Researcher: How does an antibody grip a site made largely of loops, where greasy side chains that favor burial sit among charged ones that favor water? The target is a cupin from Pseudomonadota.

Its sequence is: MDTLLQTDSAWDGAPYANYPSGRPEISVLRITVPAHSVLPWHTHPMPNAGYVLSGTITVEKPDGEKRTVNAGDVLPETVGSVHRGVTGDSPVTLIVFYAGSKGMPLSQRR

The starting antibody Fv is: VH: QVQLQESGPGLVAPSQSLSITCTVSGFPVSTQIMNWVRQPPGKGLEWLGMIDPIEEKLYNSALKSRLSISKDNSKSQVFLKMNSLHTDDTARYYCARETDKGMDYWGQGTTVTVSS VL: DIVLTQSPASLSASVGETVTITCRASGNIDNELAWYQQKQGKSPQLLVYYASKLLDGVPSRFSGSGSGTQYSLKINSLQPDDFGSYYCQHDYGPSTFGGGTKLEIK

Predicted complex (target, then binder):
Amino acid sequence: MDTLLQTDSAWDGAPYANYPSGRPEISVLRITVPAHSVLPWHTHPMPNAGYVLSGTITVEKPDGEKRTVNAGDVLPETVGSVHRGVTGDSPVTLIVFYAGSKGMPLSQRR
Amino acid sequence: QVQLQESGPGLVAPSQSLSITCTVSGFPVSTQIMNWVRQPPGKGLEWLGMIDPIEEKLYNSALKSRLSISKDNSKSQVFLKMNSLHTDDTARYYCARETDKGMDYWGQGTTVTVSS
Amino acid sequence: DIVLTQSPASLSASVGETVTITCRASGNIDNELAWYQQKQGKSPQLLVYYASKLLDGVPSRFSGSGSGTQYSLKINSLQPDDFGSYYCQHDYGPSTFGGGTKLEIK
């Protein structure tokens, strides 16, 4: 058994608050991002974590803070902080788990 | 050379649907955010919506019930559809590429007139 | 949605003058503001992004400034090629444009 992630803080060091109130609704997405992509700036209203199934992605903030995540690693994503994903020479496939509540959007463009 | 060219129907009757195609070259449409913007005659610019590399879409809130944006990466094309047309939808329609520096390349636009 | 109020709506000026166009947002947009120029009969062209950063190839007589809810575009030493319409645009959620400023030769 390998622990891929156990944390109470996002990748930028910000502590997670409480899980959202209300009836839970779990989402698991497979996201394929082409090579040389710059995704829109966005936020998430709930704790979420992304496993990199293949490829590499860089997550960055508007102030230039960033983290590169390789295949086999898990990114604990920020809640409420503006960020975006960027790919280089190869595409990335992610499996992303969202710990939301019924009726919550998974992301909001900023 | 980056180029974008819009192609649309020209004249459309009220209550019908509008379909416009943006054909791009010089960059892969799969990797960029693509925007639609319109300009009624003698008036300002109005943002309509966008589609991103993972095919997420965002629309002008006042118009989103009538709008649909899609793309075909293999044909380097982005599509705008607008339903339930009114004469107020008469405008020049543009597609534009967006990078982290904003909408840096625009097509020349195509004029759509909504009239009986 | 965030509304951009652009002023003035029109402006007459002479070659060599300095002009300033303002854009006020109805809420904080964290410098996610761009300025576009549109000459009559042409497509808009990006001048300034992220409130104050000048796109490569844009003359240095253009400058953007501001933060929070208040932003401006300044054009020093107007040239004949600078006359046309100017629009601010924010990308903070669903995007909107300002109402535009028509800059005419006096």

Modeller: It has to match both shape and chemistry. All the structures and binding effects here are computed predictions, not measurements. Numbering is sequential along each chain, without any antibody scheme.

Researcher: What does heavy-chain Asp52 to Arg do in CDR-H2?

Modeller: Predicted binding is weaker. A short acid becomes a long base, but neither version has a reliable placement on the target, so contacts cannot explain the loss. The starting sequence remains the working design.

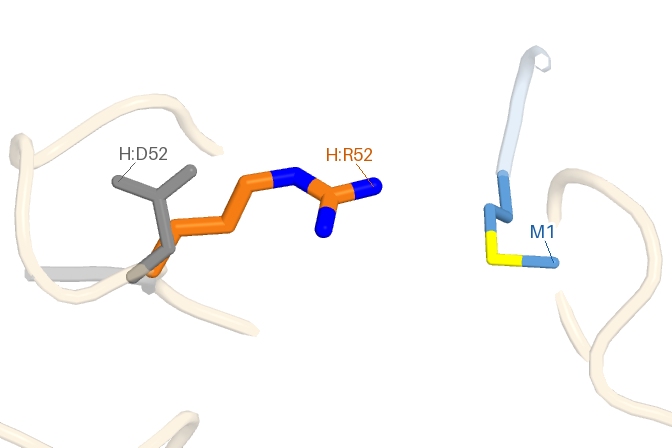
Heavy-chain Asp52 to Arg near target Met1, with the old binder laid onto the new pose, the old side chain gray, the new orange and the target blue. These views use one predicted model apiece and draw its polar contacts as dashes; the discussion ignores those that don't recur across predictions.

Researcher: And light-chain Glu32 to Arg, in CDR-L1?

Modeller: That design is far more likely to bind, by the model, and becomes the working design. A defined pose emerges, with the new arginine lying against target Trp41 and Arg110 and hydrogen bonding to the Arg110 backbone. Its flat guanidinium group can rest on an aromatic ring and donate hydrogen bonds, which plausibly suits this spot better than a carboxylate.

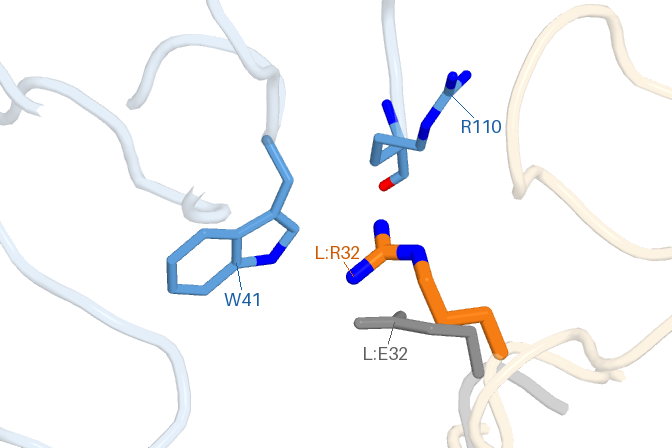
Light-chain Glu32 to Arg, with target Trp41 and Arg110.

Researcher: What about heavy-chain Ile54 to Met, in CDR-H2?

Modeller: Predicted binding is much weaker, so isoleucine stays. It nestles against target Ile31, Val33 and Leu39, whereas with methionine the antibody has no dependable pose. Both are hydrophobic, which suggests that the compact, branched shape matters too.

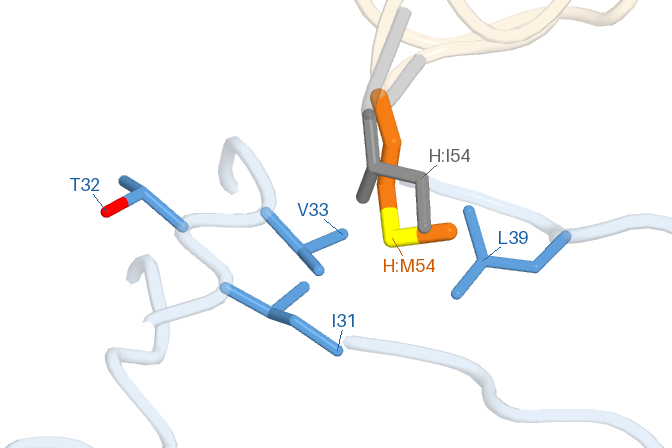
Heavy-chain Ile54 to Met, with target Ile31, Thr32, Val33 and Leu39.

Researcher: And heavy-chain Ile54 to Glu?

Modeller: The model makes this design far less likely to bind, and it is dropped. Again the pose becomes uncertain. Burying a charge against those same nonpolar target residues would probably strip away its water with no partner to compensate.

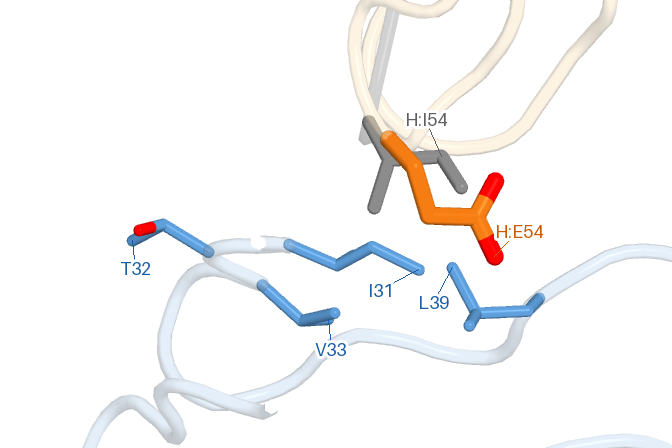
Heavy-chain Ile54 to Glu, with target Ile31, Thr32, Val33 and Leu39.

Researcher: Next door, how does heavy-chain Pro53 to Ser fare?

Modeller: It gives much weaker predicted binding, so proline is retained. Proline rests on target Ser37 and Leu39, while serine meets target Pro34 instead, and light-chain Arg32 loses its contact with target Trp41. The rigid ring may hold the loop in a shape that positions the wider interface.

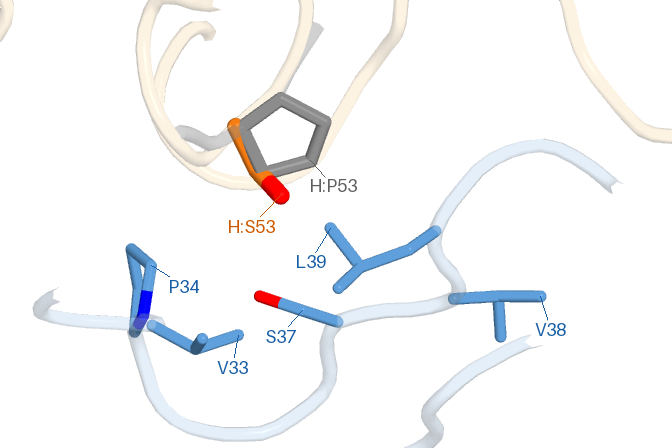
Heavy-chain Pro53 to Ser, with target Val33, Pro34, Ser37, Val38 and Leu39.

Researcher: What comes of heavy-chain Leu58 to Phe, also in CDR-H2?

Modeller: Predicted binding is about the same. Either side chain lies against target Arg109. With phenylalanine, light-chain Arg32 sits near the like charge of that arginine and stops packing against target Arg110. The ring brings no evident net benefit, and leucine stays.

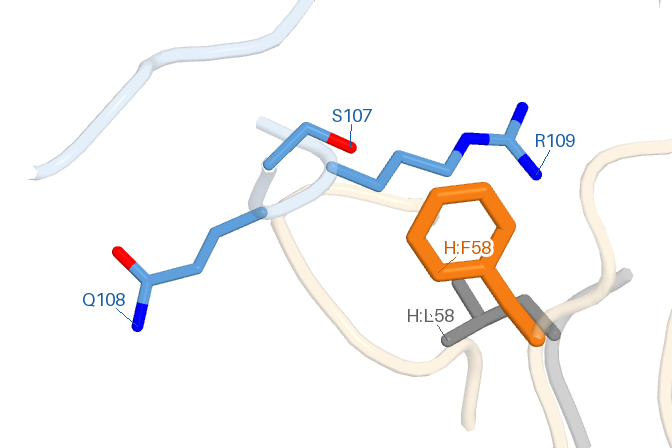
Heavy-chain Leu58 to Phe, with target Ser107, Gln108 and Arg109.

Researcher: And heavy-chain Thr31 to Ser, in CDR-H1?

Modeller: Predicted binding is stronger, and the substitution joins the working design. Threonine presses on target His36, while serine only grazes target Ala35, His36, Ser37 and Val38. Losing a methyl group may let the two loops settle together more comfortably, though the lighter contact alone does not explain the gain.

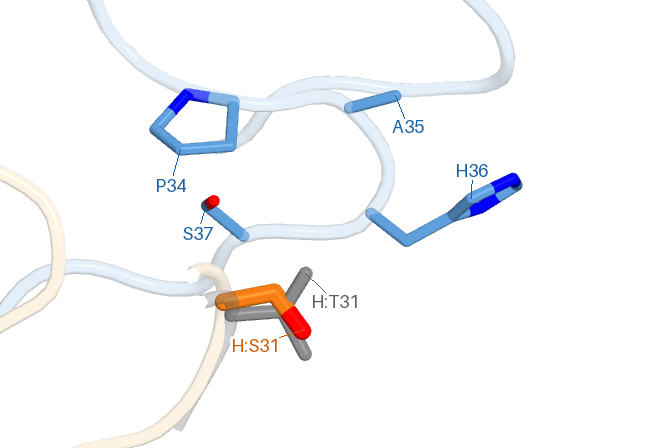
Heavy-chain Thr31 to Ser, with target Pro34, Ala35, His36 and Ser37.

Researcher: What about its neighbor, heavy-chain Gln32 to Lys?

Modeller: By the model, binding is about as likely as before. Glutamine has no persistent target contact, and lysine just brushes target His36. Heavy-chain Met50 gains contact with target Arg109, without apparent advantage, so the substitution is not kept.

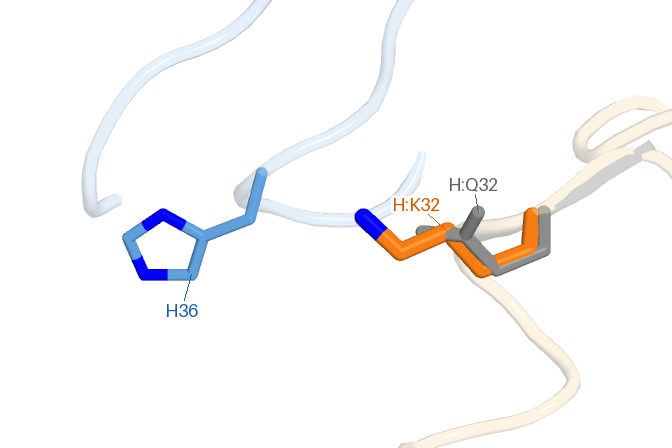
Heavy-chain Gln32 to Lys, with target His36.

Researcher: How does light-chain Asp91 to Ala fare in CDR-L3?

Modeller: Predicted binding is essentially unchanged. Aspartate forms a salt bridge with target Arg109, whereas alanine only skims target Arg109 and Arg110. The bridge appears dispensable, perhaps because its attraction roughly balances the cost of taking the charges out of water. The working design keeps aspartate.

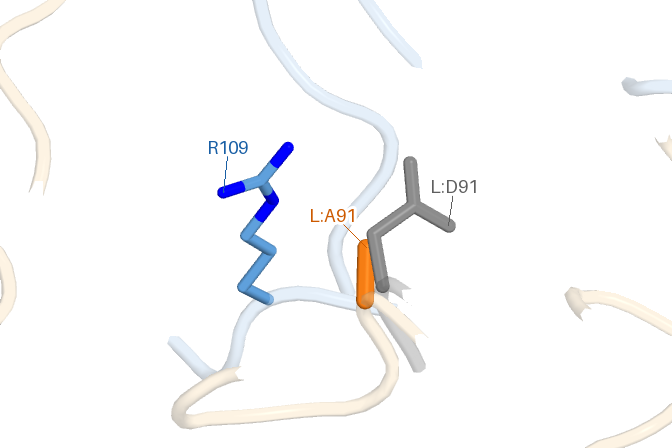
Light-chain Asp91 to Ala, with target Arg109.

Researcher: And heavy-chain Ile33 to Thr, in CDR-H1?

Modeller: This design is less likely to bind, by the model, and is set aside. Isoleucine sits against target Pro40, which the shorter, more polar threonine hardly reaches. The likely cost is lost nonpolar contact with the proline ring.

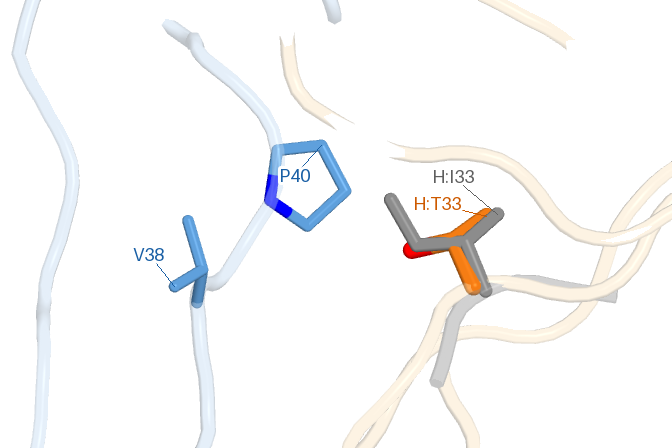
Heavy-chain Ile33 to Thr, with target Val38 and Pro40.

Researcher: In the same loop, what does heavy-chain Ser30 to Ala do?

Modeller: It makes predicted binding stronger and is carried into the working design. Both residues lean on target Pro34, so the partner is unchanged. A plain methyl group probably suits that nonpolar ring better than a hydroxyl that needs water or a hydrogen bond.

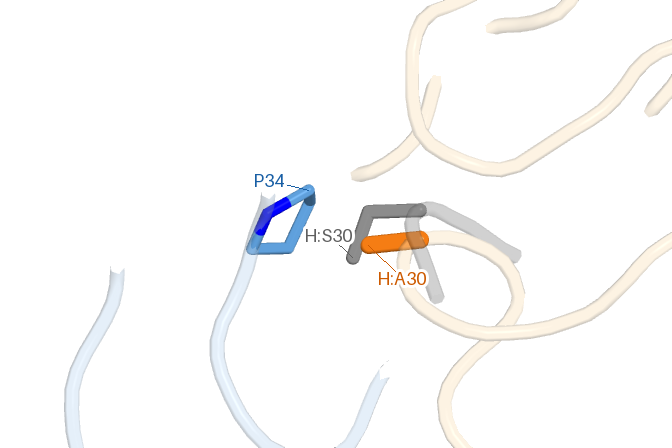
Heavy-chain Ser30 to Ala, with target Pro34.

Researcher: And heavy-chain Ser31 to Phe?

Modeller: Predicted binding is far weaker, so serine stays. In the working design it now rests against target Ser37, but with phenylalanine no reliable pose remains. Since serine also does better than threonine, I infer that there is little room here.

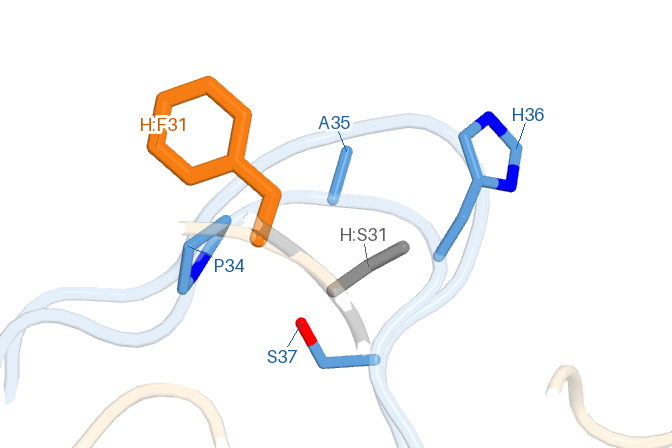
Heavy-chain Ser31 to Phe, with target Pro34, Ala35, His36 and Ser37.

Researcher: What about light-chain Leu55 to Tyr, in CDR-L2?

Modeller: There is no appreciable change in predicted binding. Neither residue keeps contact with the target, so the added ring presumably has nothing to engage. Leucine is retained.

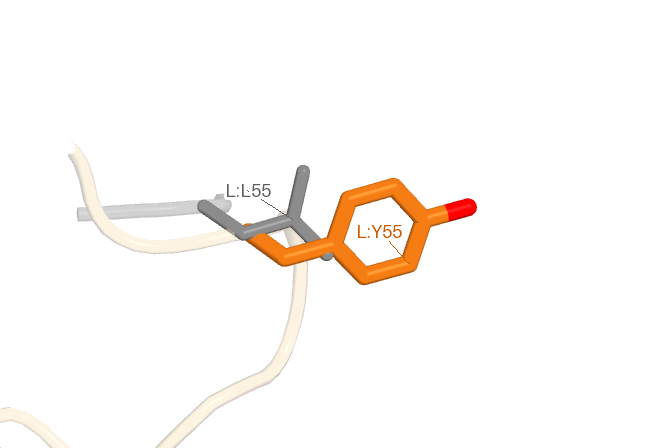
Light-chain Leu55 to Tyr, with no target residue close enough to draw.

Researcher: And heavy-chain Pro28 to Ser, in CDR-H1?

Modeller: The two designs are about equally likely to bind, by the model, and proline stays. Neither residue steadily touches the target. Unlike heavy-chain Pro53, this proline seems to supply no rigidity that the interface needs.

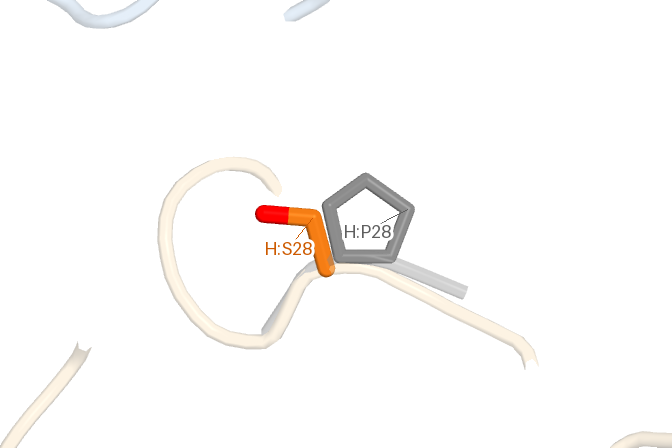
Heavy-chain Pro28 to Ser, with no target residue near enough to show.

Researcher: What does heavy-chain Gln32 to Lys do now that heavy-chain Ala30 is present?

Modeller: Predicted binding again holds level. This time glutamine grazes target His36 and lysine makes no lasting contact. That fleeting touch seems to matter little in either background, and glutamine remains.

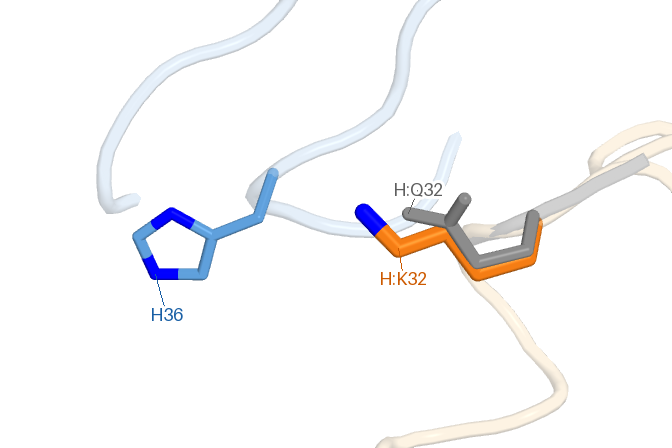
Heavy-chain Gln32 to Lys, beside target His36.

Researcher: How about light-chain Lys53 to Asn, in CDR-L2?

Modeller: It leaves predicted binding much as it is and is not adopted. Neither side chain engages the target consistently, which probably explains why removing the positive charge has little effect.

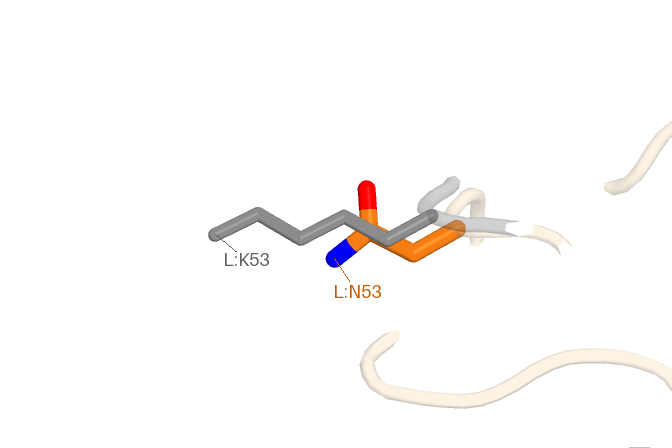
Light-chain Lys53 to Asn, with no target residue within drawing range.

Researcher: And heavy-chain Asp52 to Val, in CDR-H2?

Modeller: Weaker binding is predicted, so aspartate stays. Both residues lie against target Pro40, leaving the difference unexplained by contacts. Arginine also does worse here in the starting background, so a small acidic group may support the loop's shape or the local charge balance.

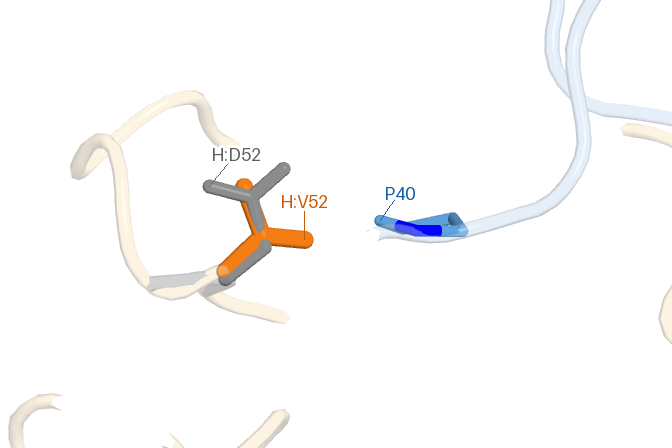
Heavy-chain Asp52 to Val, with target Pro40.

Researcher: What does light-chain Arg32 to Tyr do?

Modeller: The design is much less likely to bind, by the model, and arginine is kept. Tyrosine still meets target Trp41 but loses both the packing against target Arg110 and the hydrogen bond to its backbone. Those interactions apparently outweigh any repulsion between light-chain Arg32 and nearby target Arg109.

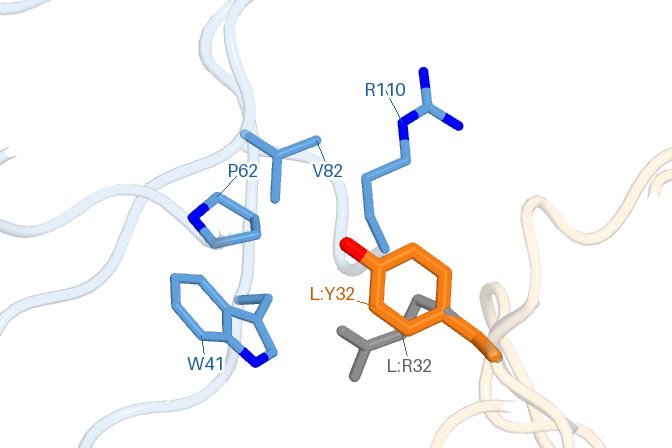
Light-chain Arg32 to Tyr, with target Trp41, Pro62, Val82 and Arg110.

Researcher: Which design is best overall?

Modeller: The one combining light-chain Glu32 to Arg with heavy-chain Thr31 to Ser and Ser30 to Ala. Its predicted binding is far stronger than the starting design's, and its interface is modelled with confidence.

Its sequence is: VH: QVQLQESGPGLVAPSQSLSITCTVSGFPVASQIMNWVRQPPGKGLEWLGMIDPIEEKLYNSALKSRLSISKDNSKSQVFLKMNSLHTDDTARYYCARETDKGMDYWGQGTTVTVSS VL: DIVLTQSPASLSASVGETVTITCRASGNIDNRLAWYQQKQGKSPQLLVYYASKLLDGVPSRFSGSGSGTQYSLKINSLQPDDFGSYYCQHDYGPSTFGGGTKLEIK

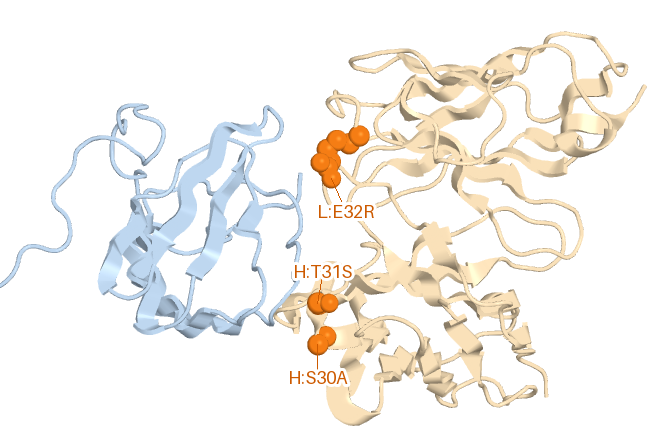
The whole final complex, with the target pale blue, the binder pale orange and side chains that differ from the start as orange spheres.

Researcher: So what does this target want from a binder?

Modeller: The predictions favor arginine at light-chain position 32, reaching both target Trp41 and the backbone of target Arg110. On the heavy chain they favor closely fitted nonpolar residues: Ile54 against target Ile31, Val33 and Leu39, Pro53 against target Ser37 and Leu39, and Ile33 against target Pro40. They also prefer heavy-chain Asp52 beside that proline, and small residues, heavy-chain Ala30 and Ser31, along the target loop from Pro34 to Ser37.

In the modelled complex, heavy-chain Glu98 and Asp100 form salt bridges with target Arg109 and Arg84 respectively. Light-chain Tyr92 rests on target Arg110, and light-chain Gly93 shares a backbone hydrogen bond with target Arg109. No substitution tests these, and light-chain Asp91 shows that a salt bridge need not add to predicted binding.

The predictions argue against bulk at heavy-chain position 31, a shorter polar residue at heavy-chain 33, arginine or valine at heavy-chain 52, loss of the ring at heavy-chain 53, a flexible or charged replacement at heavy-chain 54, and glutamate or tyrosine at light-chain 32. The substitutions at positions without steady target contact offer no predicted gain.